Substitutions in a nanobody against a DjlA domain protein

Our target was the co-chaperone DjlA N-terminal domain-containing protein from Sandaracinus amylolyticus, with this sequence: MDFTQLNPQERLALAALVRTMLRLDRSYSSEESERLHAIAEELGDPEAFWEAIERAAQSVTNERELEAVTRGVTRPESRELMLDVLESVAAAEVESSAELKMLADLRALWNMPAPA

The binder was a nanobody of 118 residues, and it started out like this: EVQLVESGGGLVQAGGSLRLSCAASGSIPRIIGSRWYRQAPGKQRELVASITSGGSTKYVDSVKGRFTISRDNAENTLYLQMNSLKPEDTAVYYCWDLILGDDIYIYWGQGTQVTVSS

Here is the predicted structure of the unmutated complex.
Amino acid sequence: MDFTQLNPQERLALAALVRTMLRLDRSYSSEESERLHAIAEELGDPEAFWEAIERAAQSVTNERELEAVTRGVTRPESRELMLDVLESVAAAEVESSAELKMLADLRALWNMPAPA
Amino acid sequence: EVQLVESGGGLVQAGGSLRLSCAASGSIPRIIGSRWYRQAPGKQRELVASITSGGSTKYVDSVKGRFTISRDNAENTLYLQMNSLKPEDTAVYYCWDLILGDDIYIYWGQGTQVTVSS
């Protein structure tokens, strides 16, 4: 799994989606904190990941902007990577219904099958 | 609003020690990760050390065994203990906090100068 193979628009989209998912879980746990750090490390370039988070905070500030950057992710391998990351972020003690709905909506937007 | 204030920098002879502190002020944030960066004159800012809220640490190779990052969660204060200092450690040191509030935020301190003379 390699964040460095995402282009700048895809990095921005992933960062914006991660931020959106974290906002859905208002009871952010220490377990989610550790998972987020592990994801940044597993993506291979934690510095670039955090830079994308900073940029997303400034440039993707509403639902319309989020939808625009999300629709801009067209490569299937990028979509698969981002869904894997978001599922990892959502895998707390018990995934919330809001996080599951976000993932389902994203799969629908990207015409991807539900997971087995 | 969170503000990060570094302290503990200064002039020290090679082989000496310093302890840097980074205190978070304002609303008490949920800090989920912290880092020290440094920038020497004419060089790019580089990561020195990181610590997660779970206590996992990482260091750049040039400081392993000499520097220790730690966090006092009760005081919301990040530390960098720097031992066996070398002239090449001379830089402005910056703290960096990853904060979860109503969104995810990253804050930087303004920096503290560390100068190591031979």

Residues are numbered sequentially along each chain, with no antibody numbering scheme. Every complex here was modelled, and every binding outcome predicted rather than measured.

The site on the target was mostly helical, and we can picture it in three parts. One held the basic R19 and R23, along with L22 and the loop residue Y28. Another was a polar stretch including S33, E34, H37 and E41. The third set the hydrophobic W50 and I53 between the acidic E47 and E54. The starting nanobody met target Y28 and the polar stretch with its first two binding loops, CDR1 and CDR2, while CDR3 reached from the arginines to W50. A script chose the substitutions, and each mutant was built on the best design so far and compared with it.

Let's begin with W96M, in the binder's CDR3, for which predicted affinity went down. The tryptophan had rested against target W50, and with methionine the nanobody could not be placed reliably on the target. A thin, flexible chain was probably a poor stand-in for a broad aromatic ring. W96 stayed.

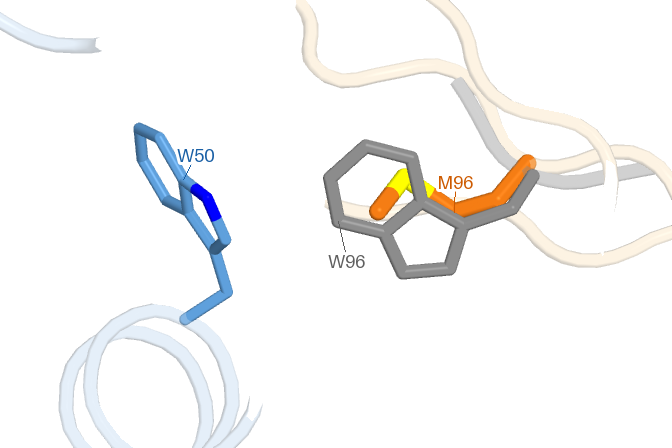
W96M is shown near target W50, with the old side chain in gray, the new one in orange and the target in blue. Throughout, dashed lines are the polar contacts of just the one model drawn; the text goes by what most predictions agree on, which may be fewer bonds.

With R30N, in CDR1, the target was predicted to be held about equally tightly. The arginine had leaned on target Y28 and hydrogen-bonded to its backbone, whereas asparagine found no lasting partner. Those contacts apparently contributed little, but with nothing gained, R30 was kept.

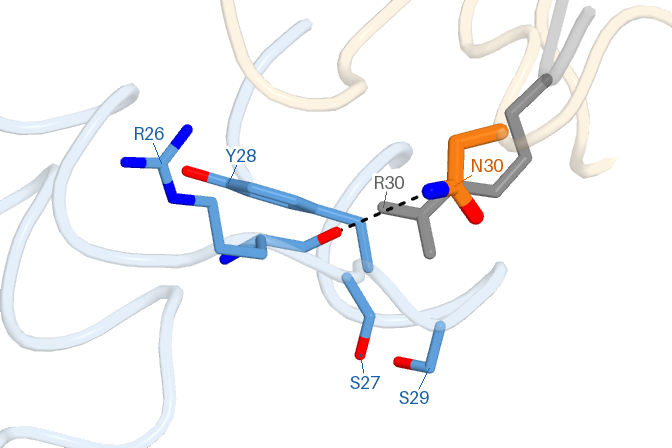
R30N is shown with target R26, S27, Y28 and S29.

With T52S, in CDR2, the modelled association seemed to deteriorate. Threonine had made a hydrogen bond to target E34 and lain against H37, and the serine mutant had no dependable binding position. Serine keeps the hydroxyl and lacks only a methyl group, so that methyl may have supplied packing or steadied the side chain. The substitution was dropped.

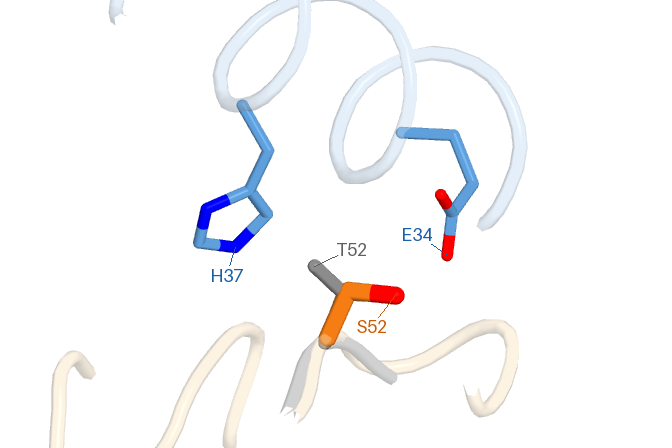
T52S is overlaid on the earlier design's pose, beside target E34 and H37.

When D102Q was introduced into CDR3, binding was predicted to weaken. The aspartate had only grazed target R23, and the mutant's placement was uncertain, so the contacts explain little. Perhaps a negative charge near the target's arginines helped even at a distance. D102 remained.

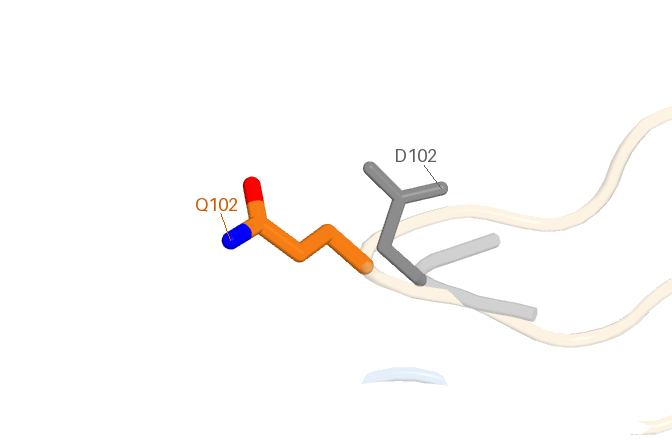
D102Q is shown with no target residue near enough to draw.

Predicted affinity for the G54L mutant stayed about the same. This CDR2 glycine had hydrogen-bonded through its backbone to target E34. Leucine preserved that bond and added packing against target S30 and E34, while binder K58 lost its packing against target E41. Gain and loss may have cancelled, and the glycine was retained.

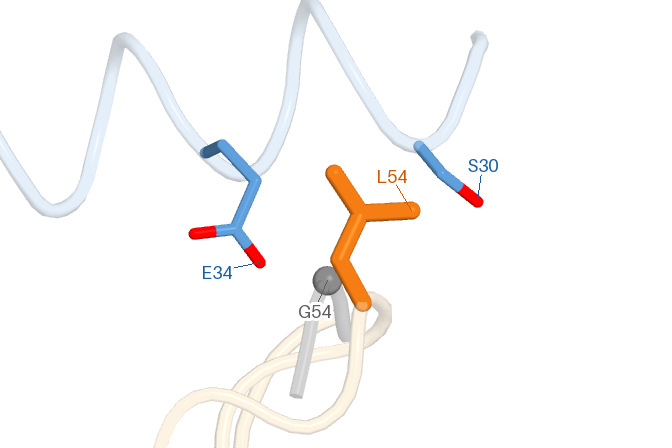
G54L appears alongside target S30 and E34.

With I106R, in CDR3, the target was expected to be held more weakly. Isoleucine had nestled against target W50, I53 and E54, and arginine gave no trustworthy complex. We might have imagined a salt bridge to E54, but a long, charged side chain was probably ill suited to the hydrophobic surface beside it. I106 stayed.

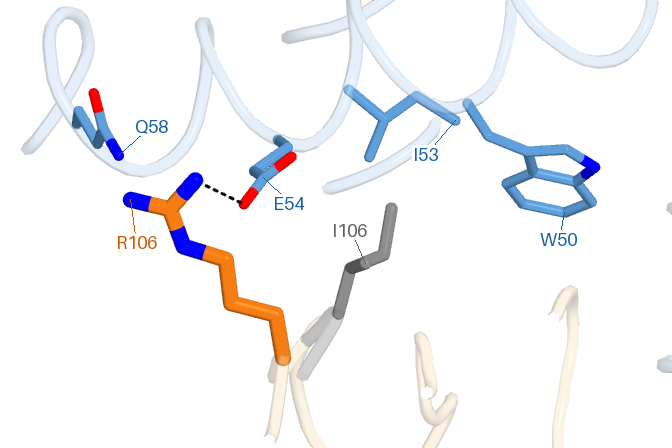
I106R is shown among target W50, I53, E54 and Q58.

With L98V, also in CDR3, the computed association seemed to hold. Valine lay against target W50 just as leucine had, suggesting some tolerance for a smaller hydrophobic residue. Binder T52 and G54 lost their hydrogen bonds to target E34, at no evident cost. The design kept L98.

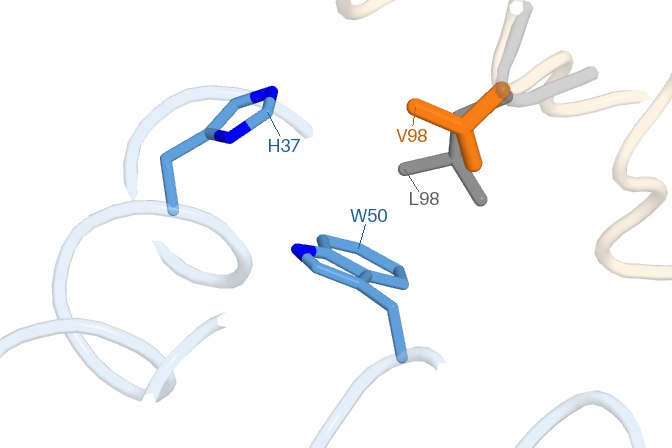
L98V is drawn with target H37 and W50.

Once D103E was introduced into CDR3, predicted binding weakened. Aspartate had formed a salt bridge with target R19 and pressed against R23, while the glutamate mutant found no convincing position. The charge was unchanged, so the likelier problem was the extra length of the side chain. This mutant was set aside.

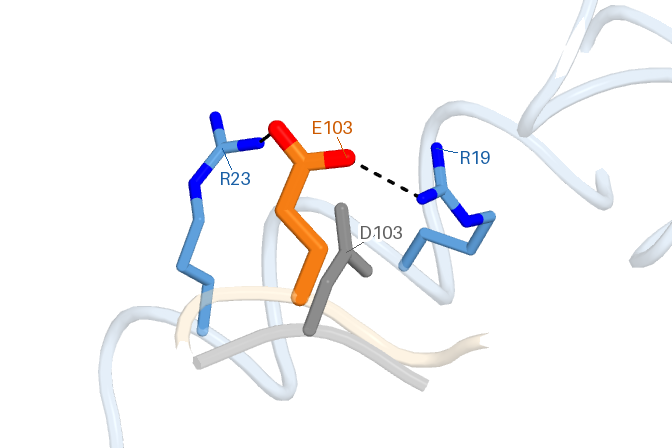
D103E is shown beside target R19 and R23.

For the R35L mutant, in CDR1, predicted affinity fell. Arginine had made only glancing contact with target P46, E47 and W50, and the leucine complex was too uncertain to interpret. Such faint contacts don't explain the loss, though attraction to the acidic E47 may have mattered. The starting sequence was still the best design so far.

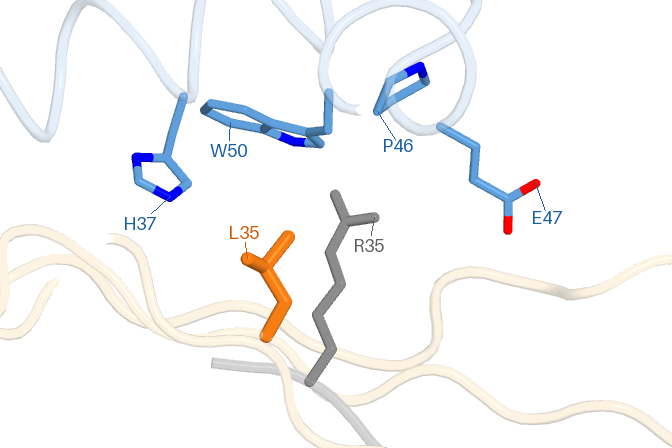
R35L appears with target H37, P46, E47 and W50.

With I32F, in CDR1, the target was predicted to be held more tightly. Phenylalanine retained isoleucine's packing against target Y28 and S33 and its backbone hydrogen bonds to S33 and H37, and it also reached E32. Over in CDR3, binder I104 gained a backbone hydrogen bond to target R19, and binder Y105 met target A57. The larger ring may have filled the space better and helped seat the other loop. F32 was carried forward.

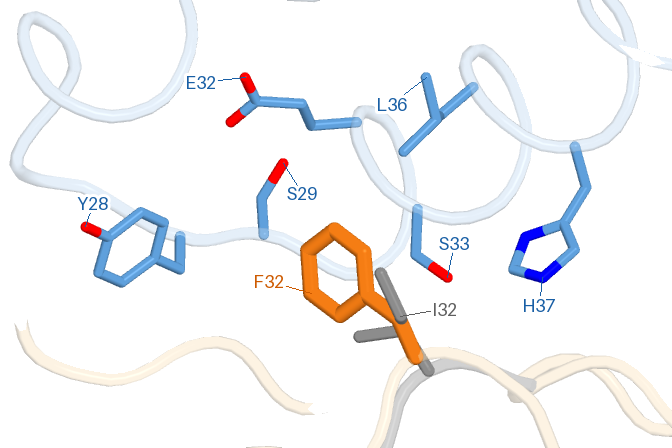
I32F is shown with target Y28, S29, E32, S33, L36 and H37.

With I106T, the modelled association seemed to deteriorate sharply. Where isoleucine had covered target W50, I53 and E54, threonine left no reliable arrangement to inspect. Threonine is branched like isoleucine, but smaller and polar. Taken with the arginine mutant, this suggested that the patch needed a nonpolar partner, and I106 was kept.

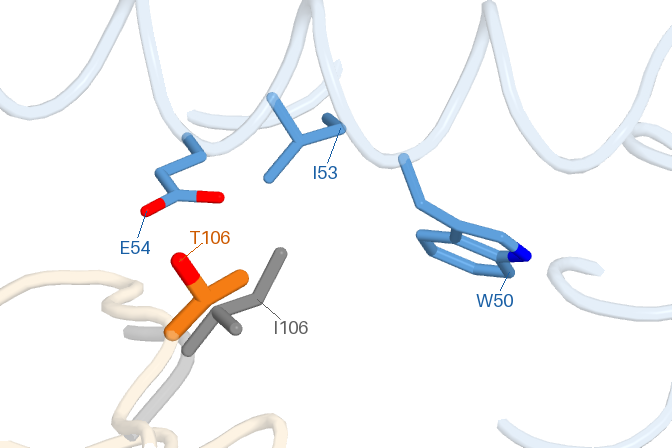
I106T is drawn beside target W50, I53 and E54.

When W96E went into the binder, predicted binding became far weaker. The ring that had met target W50 was replaced by a short acid, and the nanobody's position became doubtful. A carboxylate is costly to bury, and since methionine had also fallen short, the ring's size or aromatic character probably mattered too. W96 remained.

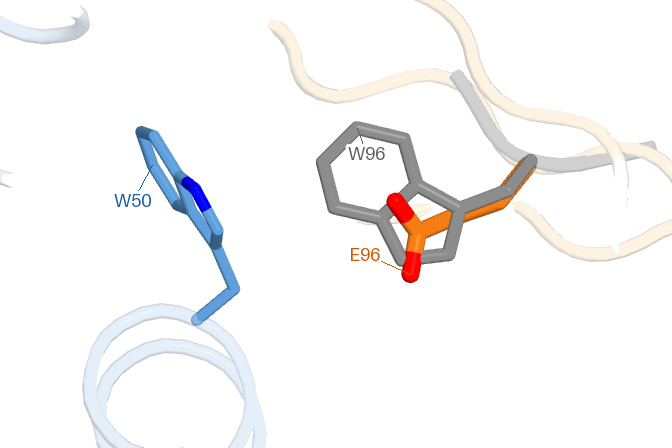
W96E is overlaid on the earlier design's pose, next to target W50.

Predicted affinity for the L100M mutant went up. At this CDR3 position leucine had touched target Y28, and methionine touched both Y28 and L22. Its longer, unbranched chain plausibly reached hydrophobic surface that leucine could not. M100 joined F32 in the best design so far.

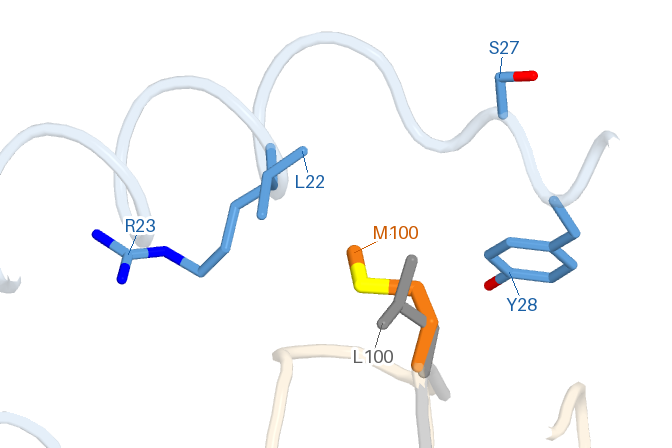
L100M is shown with target L22, R23, S27 and Y28.

With G54Y, the target was expected to be held more loosely. Tyrosine lay against target S30 and E34, as leucine had, but gave up the backbone hydrogen bond to E34. Neighbouring binder T52 also lost its hydrogen bond and packing with E34. The bulky ring may have nudged CDR2 away from the helix, and G54 stayed.

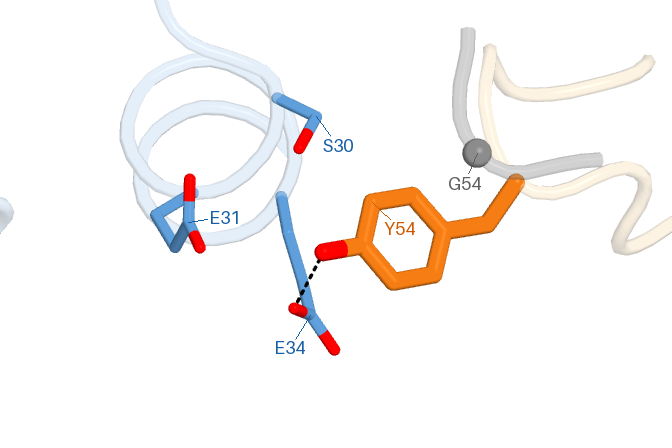
G54Y appears beside target S30, E31 and E34.

With D103T, the computed association seemed to improve. By now the aspartate had been forming salt bridges with target R19 and R23. Threonine gave those up, packed against both arginines and hydrogen-bonded to the backbone of R19. Meanwhile binder D102 took up a salt bridge with target R23, and binder I104 gained packing against target L36 and I53, although binder T52 and Y105 lost theirs against target E34 and A57, respectively. Recalling the glutamate mutant, we can infer that a compact fit mattered more here than charge. T103 was adopted.

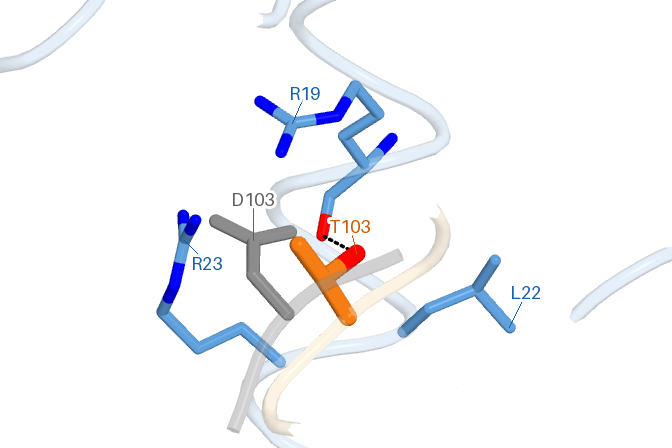
D103T is shown with target R19, L22 and R23.

When T52Y was introduced, binding was predicted to weaken. Threonine at this stage simply rested on target H37, and tyrosine did the same, so the contacts offer no explanation. With both a smaller and a larger residue having fared worse, threonine's size may have suited the spot. It was retained.

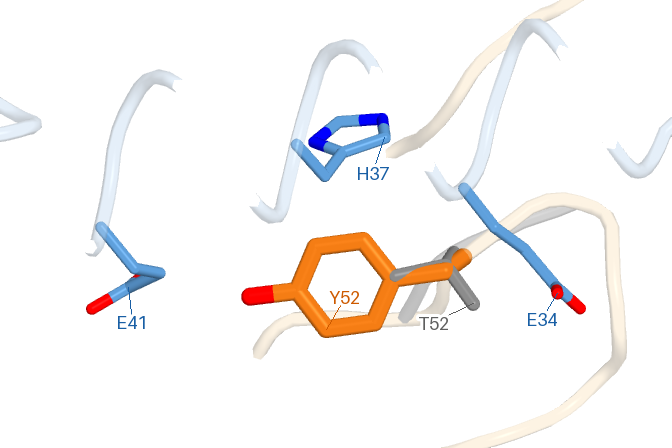
T52Y is drawn with target E34, H37 and E41.

Predicted affinity for the R35Y mutant dropped steeply. In the best design so far, arginine formed a salt bridge with target E47. Tyrosine instead hydrogen-bonded to target H37 and W50 and packed against them and P46, and the nanobody shifted. Binder F32 now met target W50, binder T52 met target E34, and binder R45 paired with target E47. But binder Y37 lost its hydrogen bond to E47, and binder M100 and D102 lost their respective contacts with target L22 and R23. The new contacts apparently could not make up for those displaced, and R35 stayed.

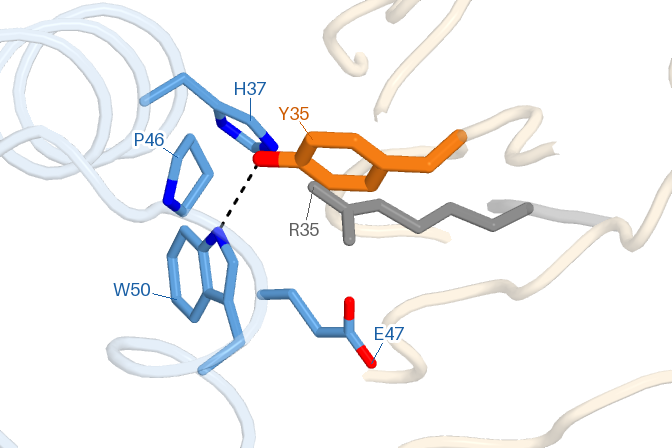
R35Y is shown among target H37, P46, E47 and W50.

With R30S, the target was predicted to be held about as tightly as before. Arginine had been lying against target Y28, and serine kept that contact while adding a hydrogen bond to the Y28 backbone. As with asparagine, the identity of this side chain seemed to matter little. The substitution was not taken up.

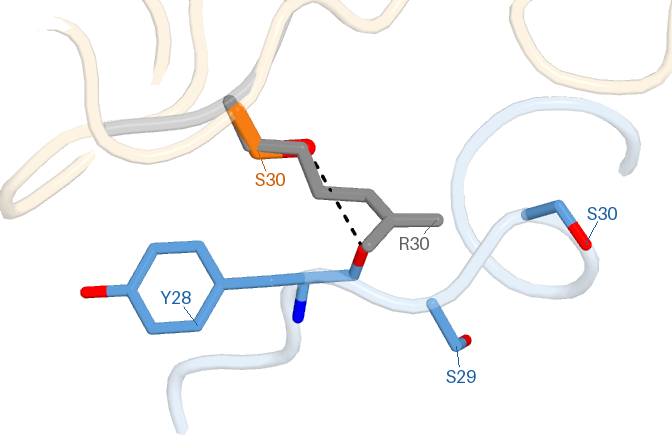
Binder R30S appears beside target Y28, S29 and S30.

With I104Q, in CDR3, the modelled association seemed to deteriorate badly. Isoleucine had been tucked among target R19, L22, L36 and I53, with its backbone hydrogen-bonded to R19, and the glutamine mutant could not be positioned with any assurance. A polar amide in that largely hydrophobic hollow would probably shed water without finding good partners. I104 was kept.

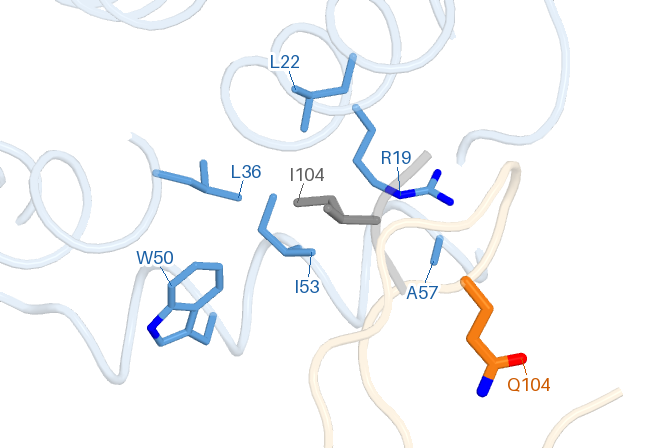
I104Q is overlaid on the earlier design's pose, with target R19, L22, L36, W50, I53 and A57.

That left I32F+L100M+D103T as the best design overall. It was predicted to bind far better than the start, and its interface was modelled with confidence. Here is its sequence: EVQLVESGGGLVQAGGSLRLSCAASGSIPRIFGSRWYRQAPGKQRELVASITSGGSTKYVDSVKGRFTISRDNAENTLYLQMNSLKPEDTAVYYCWDLIMGDTIYIYWGQGTQVTVSS

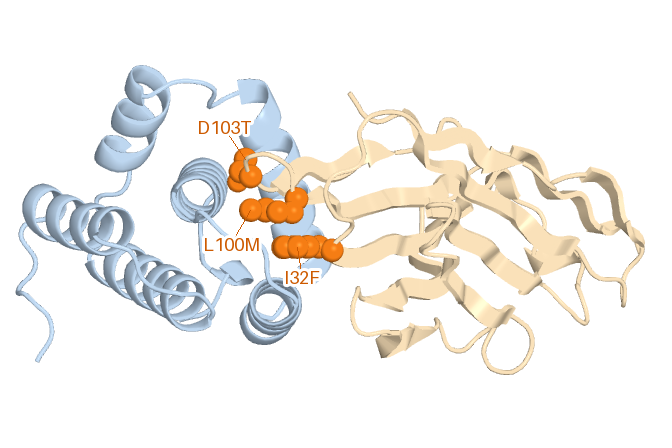
The whole final complex is shown with the target in pale blue, the binder in pale orange and the side chains of I32F+L100M+D103T as orange spheres.

So what did this target want from a binder? The predictions favored a hydrophobic core built from CDR3: a large aromatic at binder position 96 against target W50, and nonpolar side chains like isoleucine at 104 and 106 over target L22, L36, W50 and I53. Around target Y28 they favored a little more hydrophobic reach, with phenylalanine at binder 32 and methionine at 100. They also favored compact threonines at binder 103, against target R19 and R23, and at binder 52, against target H37.

Around that core, the favored design paired binder R35 with target E47 and binder D102 with target R23. Binder K58 also paired with target E41, though that position was never varied. Binder positions 30 and 98 tolerated the substitutions tried. Above all, the predictions argued against polar or charged replacements at binder 96, 104 and 106, and against giving up the arginine at 35. They also disfavored removing the charge at 102, lengthening the acid at 103, shrinking the threonine at 52, and putting a bulky ring at 52 or 54.